Engineer: The target is a BrnT family toxin from Pseudomonadota: MSDPDYEWDAAKAKQNLAKHGVPFETVTGFDWRTAIEAEDTRYDYGETRMQALGKIDGRYHVLVYAWRGDRIRVISLRKANRREIP

The starting antibody Fv, numbered sequentially along each chain: VH: EVQLQQSGAELVKPGSSVKISCKTSGDTSNRNSINWVKQSHGKSLEWIGNINLAHGETRYNQKFKGKATLTVDKSSSTAYIQLNSLTSEDSAVYYCARRSDELDLLLLGALAYWGQGTTLTVSS VL: DIVMTQSPASLSASVGDTVTITCRASEFFEFHLTWYQQKQGGSPQLLVYAVDNLYDAVPSRFSGSGSGTQFSLKINRLQPEDFGTYYCQHKYMYLIAFGGGTKLEIK

Predicted structure:
């Protein structure tokens, strides 16, 4: 699978950086070859959201996203905690 | 407990269409996707695609685009697969399956719940 | 597309034996390998997730291992109820691929 194109809301990116310390720009390094994902069922978001566990620069991150055609709309990006990694 | 109950066996003629159902029960969220899997010759497993129960969004294995159409009836928590232009190559057991409700991210890749299977026989 | 190749395709063993089933991926991936057991007449049942985690009440005589392109399922002290077909599965984003299966027959 080739690397997807990304998009995001700038205000959301600022909120994510403040909350998690992770710039959305780093999502371009998300390693989909080693990633695992499924629907994010924690809430009713009014749309299908996906939760993916994968590496950026050798460190596991949790990416929450929604599909926009074949593009990925980034919603949240954070480092995974110890309980969330293999 | 989540349970997936599929419709019964089908015997159909070439060129026809068939619709197989998968009713979920015990799922408090209804936000998971139902995956469909084809088992040919009693062994070979192929993922067909999935459909989100809450929003009806679909993903397909490219091999099955044009052959399979996935739909959902949200009010009854029932997913459907429709198979068109049937040939003997479509004869198989069809399963619905979904992942666990658990929040363990290591389980994201695994299908924890499976329907009982629906045998489709396309006879000449 | 990642192709999953299982070996052996079939295997006969006696109760009490230790057996190993292997799964090879055509490309590198890390920890997103799943094993299923399908008994004759039944549906696949989740056995191992994320390479080496036993699902639910799966007996400890089952163990998964591997990394990269090579993965194994080991069954110690084989029991009569272990007869059936075993499948590995990889998930890459939303795409799911299964191995060809290993039929385990008990002598």
């Amino acid at each position: 699978m080739s690397d997807p194109d990304y998009e995001w809301d700038a205000a959301k990116a600022k909120q994510n950086l403040a909350k998690h310390g992770v710039p959305f720009e780093t999502v371009t390094g998300f390693d989909w070859r080693t990633a695992i994902e499924a629907e994010d069922t924690r809430y009713d978001y009014g749309e299908t959201r996906m939760q993916a566990l994968g590496k950026i620069d050798g460190r596991y991150h949790v990416l929450v996203y929604a599909w926009r055609g074949d593009r990925i709309r980034v919603i949240s990006l954070r480092k995974a905690n110890r309980r969330e990694i293999p | 407990e989540v349970q997936l109950q599929q419709s019964g066996a089908e015997l159909v003629k070439p060129g026809s269409s068939v619709k197989i159902s998968c009713k979920t029960s015990g799922d408090t969220s209804n936000r998971n996707s139902i995956n469909w899997v084809k088992q040919s010759h009693g062994k070979s497993l192929e993922w067909i695609g999935n459909i989100n129960l809450a929003h009806g969004e679909t993903r397909y294995n490219q091999k099955f685009k044009g052959k399979a159409t996935l739909t959902v009836d949200k009010s009854s928590s029932t997913a459907y697969i429709q198979l068109n232009s049937l040939t003997s190559e479509d004869s198989a057991v069809y399963y619905c399956a979904r992942r666990s409700d658990e929040l363990d991210l290591l389980l994201l890749g695994a299908l924890a719940y499976w329907g009982q299977g629906t045998t489709l026989t396309v006879s000449s | 597309d990642i192709v999953m190749t299982q070996s052996p395709a079939s295997l006969s063993a006696s109760v009490g034996d230790t057996v190993t089933i292997t799964c090879r991926a055509s490309e590198f991936f890390e920890f997103h390998l799943t094993w299923y057991q399908q008994k004759q007449g039944g549906s696949p049942q989740l056995l191992v997730y994320a390479v080496d985690n036993l699902y639910d009440a799966v007996p400890s005589r089952f163990s998964g291992s591997g990394s990269g392109t090579q993965f194994s399922l080991k069954i110690n002290r084989l029991q009569p109820e272990d007869f059936g077909t075993y499948y590995c599965q990889h998930k890459y984003m939303y795409l799911i691929a299964f191995g060809g299966g290993t039929k385990l027959e008990i002598k």

Analyst: All structures and binding outcomes here are computed, not measured.

Engineer: With H: and L: marking heavy- and light-chain residues, and target residues unprefixed, what should L:Lys91 to Thr do to binding? The lysine has no steady target contact.

Analyst: Probably weaken it, so the starting design remains the incumbent. The variant has no reliable pose, and the contacts don't explain the loss.

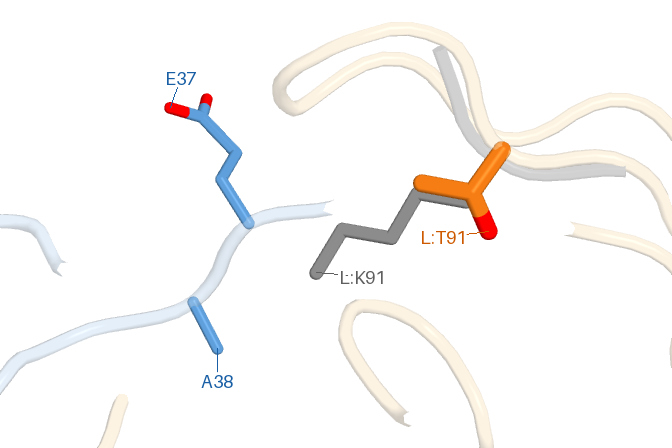
L:Lys91 to Thr near Glu37 and Ala38, overlaid on the incumbent's pose, with the old side chain gray, the new orange and target residues blue. These views use one predicted model apiece and draw its polar contacts as dashes; the discussion ignores those that don't recur across predictions.

Engineer: Would H:Leu106 to Gln with L:Tyr94 to His make a stronger or weaker candidate? The leucine grazes Ile36, and the tyrosine rests against Trp67.

Analyst: Weaker, the prediction suggests, with no dependable pose. Both replacements are more polar and may suit those hydrophobic neighbours less, but their effects can't be separated.

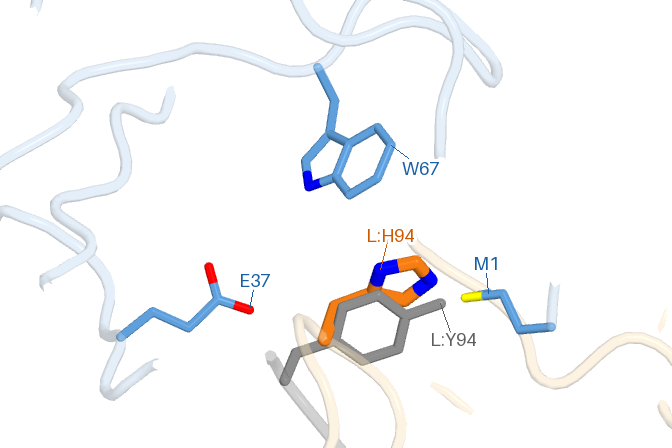
L:Tyr94 to His with Met1, Glu37 and Trp67.

Engineer: H:Arg59, in CDR-H2, also lies against Trp67. Should H:Arg59 to Pro bind worse than the incumbent?

Analyst: Yes, far worse in the model, which finds no convincing placement. Losing the long side chain against the indole may be costly, and proline could also distort the backbone.

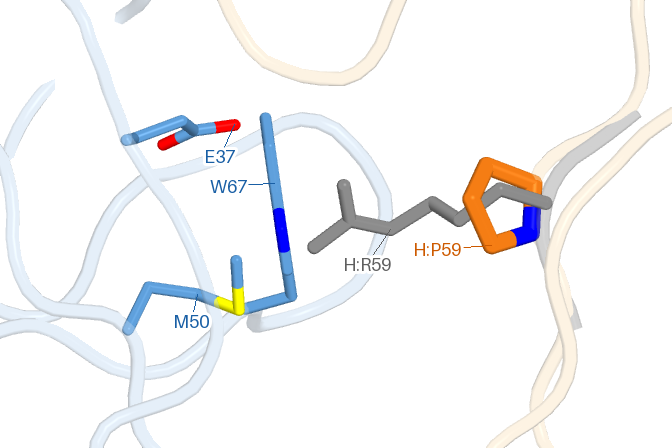
H:Arg59 to Pro near Glu37, Met50 and Trp67, overlaid on the incumbent's pose.

Engineer: Would H:Asn52 to Ser plus H:Leu108 to Phe tighten or loosen the grip? The asparagine brushes Glu39 and Thr48, and the leucine meets Ala38.

Analyst: Loosen it, by prediction, and the pose is uncertain. The ring may crowd Ala38, or serine may be too short to reach its neighbours.

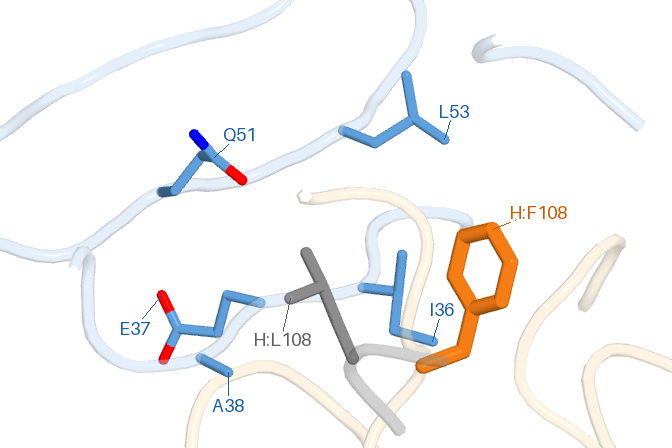
H:Leu108 to Phe near Ile36, Ala38 and Gln51, overlaid on the incumbent's pose.

Engineer: Would ordering L:Met93 to Leu give me a better binder? This CDR-L3 methionine touches Trp32, Glu37 and Trp67.

Analyst: Yes, a better predicted binder, and it becomes the incumbent. Leucine keeps both tryptophans, adds Pro4 and hydrogen-bonds to Glu37 through its own backbone. Its less flexible side chain may fit this hydrophobic patch more snugly. H:Arg59 also gains a salt bridge with Asp70 and a hydrogen bond to the Gly69 backbone.

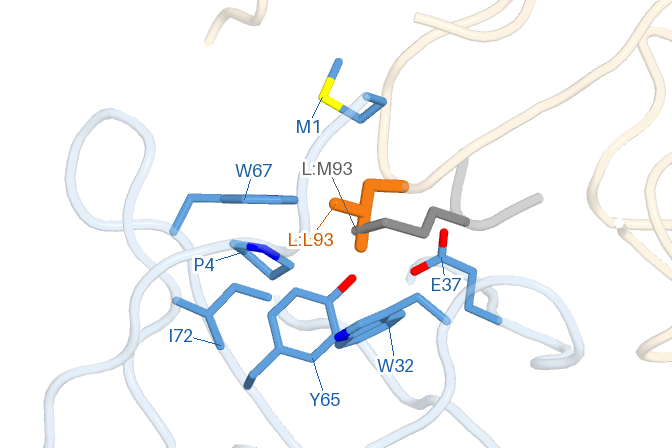
L:Met93 to Leu among Pro4, Trp32, Glu37 and Trp67.

Engineer: Classify H:Arg59 to Thr with L:Leu93 to Val, at the two positions you just described, as affinity-enhancing, reducing or neutral.

Analyst: Strongly affinity-reducing, as computed, with no trustworthy pose. Both side chains get shorter and may fall away from Trp67, and threonine cannot form the salt bridge.

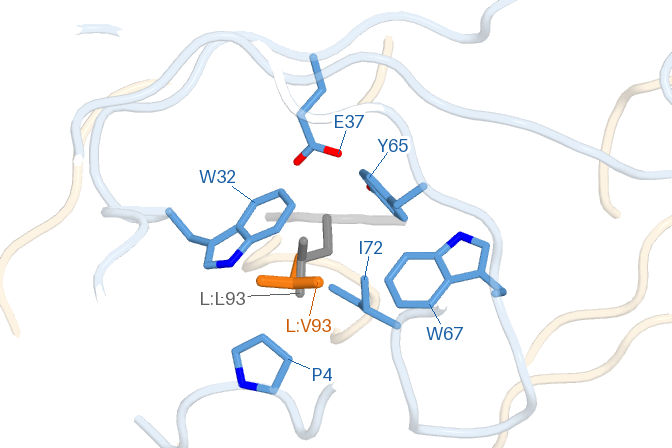
L:Leu93 to Val with Pro4, Trp32 and Trp67.

Engineer: What would you expect from H:Arg31 to Glu and H:Asn52 to Leu? The arginine hydrogen-bonds to the Thr41 and Arg42 backbone and leans on Tyr43 and Asp44. The asparagine hydrogen-bonds to Glu39.

Analyst: Much weaker predicted binding, without a settled pose. Glutamate may be repelled by Asp44, while leucine leaves Glu39 short of a polar partner.

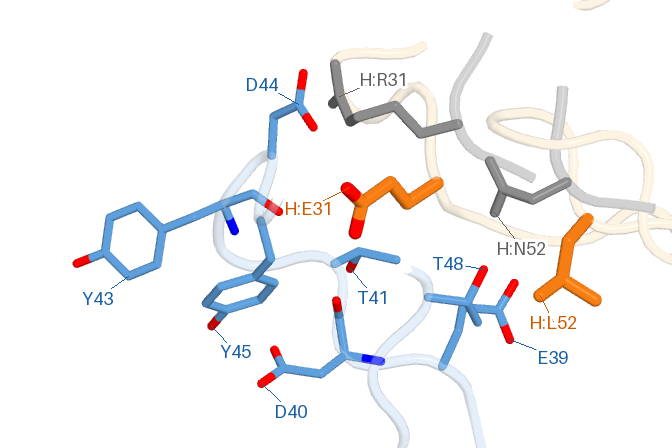
H:Arg31 to Glu and H:Asn52 to Leu with Glu39, Thr41, Tyr43 and Asp44.

Engineer: Do H:Asn52 to Tyr, H:Leu106 to Met, L:His32 to Asp and L:Tyr92 to Asp make a stronger or weaker candidate? H:Asn52 bonds to Glu39, H:Leu106 and L:His32 touch Ile36, and L:Tyr92 covers Met1 and Trp32 while hydrogen-bonding to Asp3.

Analyst: Far weaker, the model suggests, and the pose is unresolved. Two new carboxylates facing hydrophobic and acidic residues are plausible causes, though no mutation is isolated.

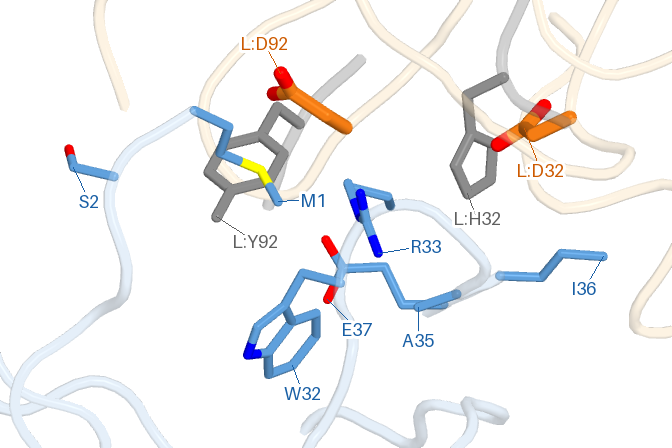
L:Tyr92 to Asp and L:His32 to Asp with Met1, Trp32, Ile36 and Glu37.

Engineer: Should H:Ser29 to Asn, H:Arg59 to Thr, H:Leu106 to Ile and L:Phe31 to Trp bind worse than the incumbent? The serine has no lasting contact, the arginine engages Trp67, Gly69 and Asp70, the leucine touches Ile36, and the phenylalanine spans Thr34 and Ile36.

Analyst: Yes, much worse by prediction, with no credible pose. Each replacement of H:Arg59 so far accompanies a large loss, which makes it a suspect, but the other three mutations could contribute.

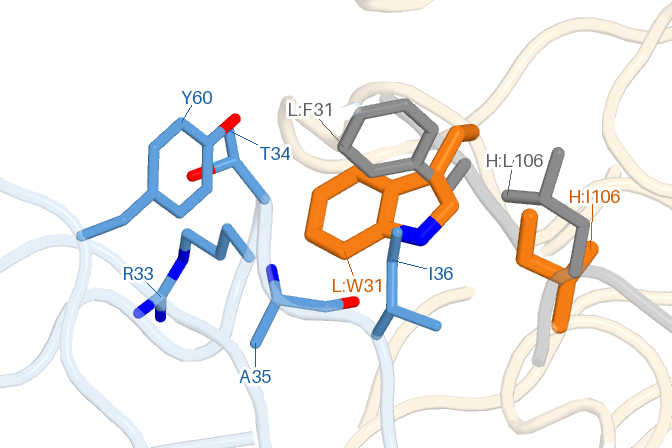
L:Phe31 to Trp and H:Leu106 to Ile near Thr34, Ile36 and Tyr60, overlaid on the incumbent's pose.

Engineer: Would H:Arg31 to Lys, H:Gly109 to Thr, L:Phe31 to Tyr and L:His32 to Gln tighten or loosen the grip? The arginine lies along Thr41 to Asp44, the glycine has no steady contact, and both light-chain residues touch Ile36, the phenylalanine also Thr34.

Analyst: Tighten it greatly, in the model, so all four pass into the new incumbent. L:Tyr31 keeps the ring's contacts, adds Pro86 and hydrogen-bonds to Tyr60. L:Gln32 stays on Ile36 and bonds to the Glu37 backbone. H:Thr109 skims Ile36 and Glu37, while H:Lys31 stays in contact but loses arginine's backbone bonds. Adding hydrogen bonds without sacrificing packing may explain the gain, though the credit can't be divided.

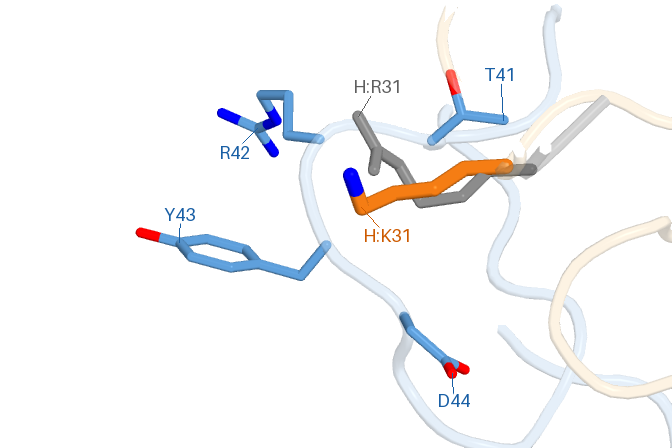
H:Arg31 to Lys beside Thr41, Arg42, Tyr43 and Asp44.

Engineer: Would ordering H:Asn32 to Tyr with H:Leu105 to Trp give me a better binder? The asparagine just reaches Thr41, and the CDR-H3 leucine sits on Ile36 and Leu53.

Analyst: No, a far worse predicted binder. Tyrosine rests on Thr41, and tryptophan adds Gln51, Ala52 and Val62. Elsewhere some contacts form, but those with Tyr43, Asp44 and the Thr48 backbone are lost from H:Lys31, H:Ala54 and H:His55. The extra bulk may shift the heavy chain, although the contacts don't account for so large a drop.

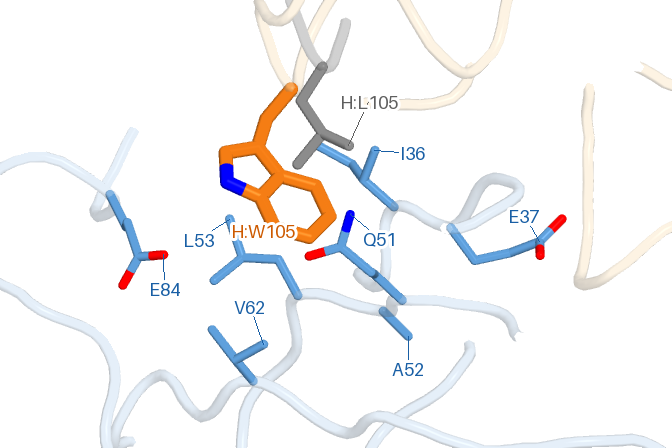
H:Leu105 to Trp among Ile36, Gln51, Leu53 and Val62.

Engineer: Classify the effect on affinity of H:Leu106 to Ile, L:Glu27 to Ile, L:Tyr31 to Met and L:Tyr94 to His. The old residues engage, respectively, Ile36, Met1, the patch around Tyr60, and Trp67.

Analyst: Sharply affinity-reducing, as modelled. H:Ile106 only grazes Ile36, L:Ile27 lets go of Met1, and L:Met31 loses Thr34 and the Tyr60 bond. L:His94 keeps Trp67 and bonds to Glu37 through its backbone, but L:Gln32 loses its bond to the Glu37 backbone. The accumulated losses probably outweigh that gain.

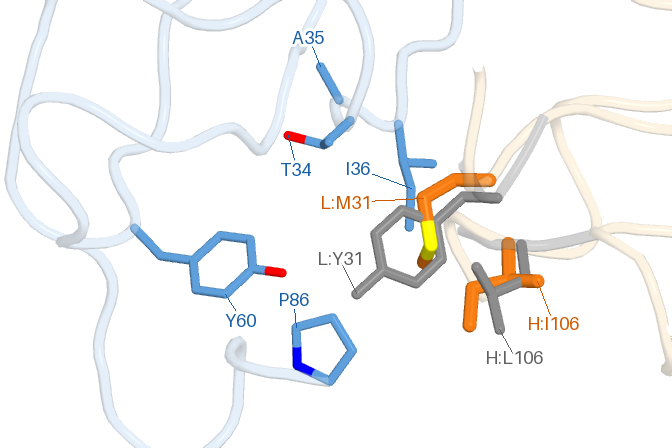
L:Tyr31 to Met and H:Leu106 to Ile with Thr34, Ile36, Tyr60 and Pro86.

Engineer: What should H:His55 to Tyr and L:Tyr94 to Ser do to binding? The histidine lies along Gly46, Glu47 and Thr48, bonding to the backbone of the last two, and the tyrosine leans on Trp67.

Analyst: Probably strengthen it, and this design becomes the incumbent. H:Tyr55 keeps the packing but hydrogen-bonds instead to Asp44 and the Tyr45 backbone. L:Ser94 hydrogen-bonds to Trp67 and, through its backbone, to Glu37. H:Asn52 switches from Glu39 to Thr48. Either new hydroxyl could be responsible, apparently outweighing a close approach of like charges between H:Glu57 and Glu47.

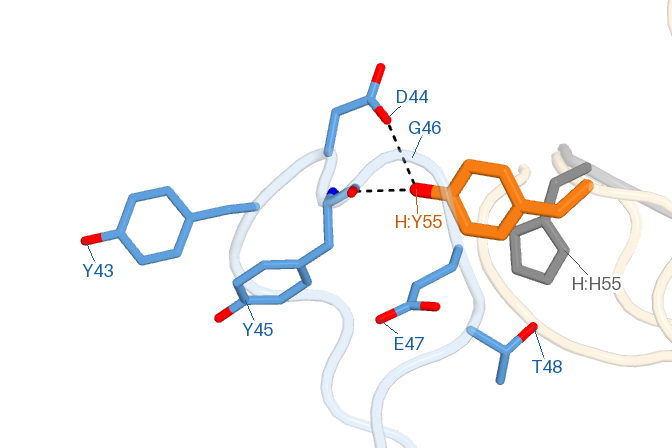
H:His55 to Tyr along Asp44, Tyr45, Gly46, Glu47 and Thr48.

Engineer: Would H:Leu108 to Ile, at the Ala38 contact, be a stronger or weaker candidate?

Analyst: Weaker, going by the prediction. Isoleucine still meets Ala38, and H:Lys31 picks up Asp44, but L:Gln32 loses Ala35 and L:Tyr92 loses its bond to the Ser2 backbone. Branching nearer the main chain may nudge the light-chain loops.

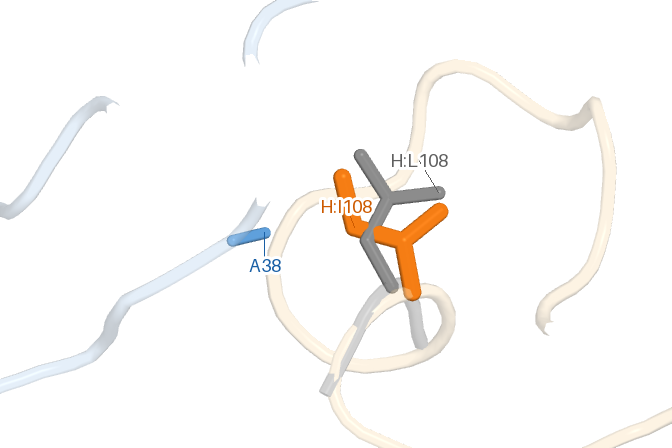
H:Leu108 to Ile beside Ala38.

Engineer: Should H:Lys31 to Arg bind worse than the incumbent? The lysine touches Thr41 and Tyr43.

Analyst: No, predicted binding is about the same, and lysine stays. Arginine adds contact with Asp44 and bonds to the Thr41 and Tyr43 backbone, to no evident benefit. Either long, positive side chain seems to serve, so the earlier large gain probably owes more to the three mutations that accompanied lysine.

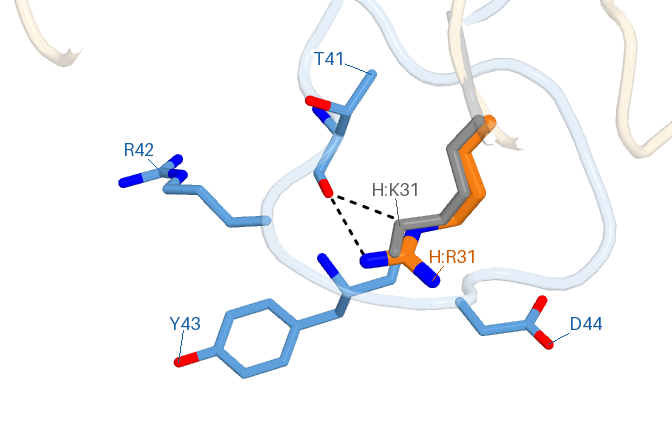
H:Lys31 to Arg beside Thr41, Tyr43 and Asp44.

Engineer: Which design is best overall?

Analyst: The one carrying H:Lys31, H:Tyr55, H:Thr109, L:Tyr31, L:Gln32, L:Leu93 and L:Ser94. It is predicted to bind far better than the start, with a confidently modelled interface: VH: EVQLQQSGAELVKPGSSVKISCKTSGDTSNKNSINWVKQSHGKSLEWIGNINLAYGETRYNQKFKGKATLTVDKSSSTAYIQLNSLTSEDSAVYYCARRSDELDLLLLTALAYWGQGTTLTVSS VL: DIVMTQSPASLSASVGDTVTITCRASEFFEYQLTWYQQKQGGSPQLLVYAVDNLYDAVPSRFSGSGSGTQFSLKINRLQPEDFGTYYCQHKYLSLIAFGGGTKLEIK

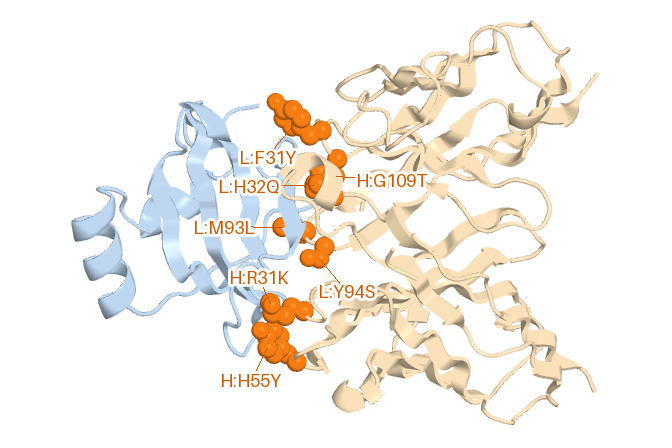
The final complex, with the target pale blue, the binder pale orange and side chains that differ from the start as orange spheres.

Engineer: What does this target want from a binder?

Analyst: The predictions favor hydrophobic packing bordered by hydrogen bonds along the strand from Ile36 to Glu39. Leucines at H:105, H:106 and H:108 cover Ile36 and Ala38, while L:Gln32, L:Lys91, H:Ser33 and H:Arg99 supply polar partners for Glu37 and Glu39. Around Trp32 and Trp67, they favor leucine at L:93, an aromatic at L:92 and arginine at H:59, with serine fitting at L:94. Tyrosines at L:31 and H:55 combine packing with hydrogen bonds, and H:31 takes lysine or arginine.

They disfavor replacing H:Arg59 or swapping isoleucine in at H:108. With less certainty, since these mutations come in groups, they also disfavor new acidic residues near the target's carboxylates and bulkier rings in CDR-H3. More contacts alone do not ensure better predicted binding.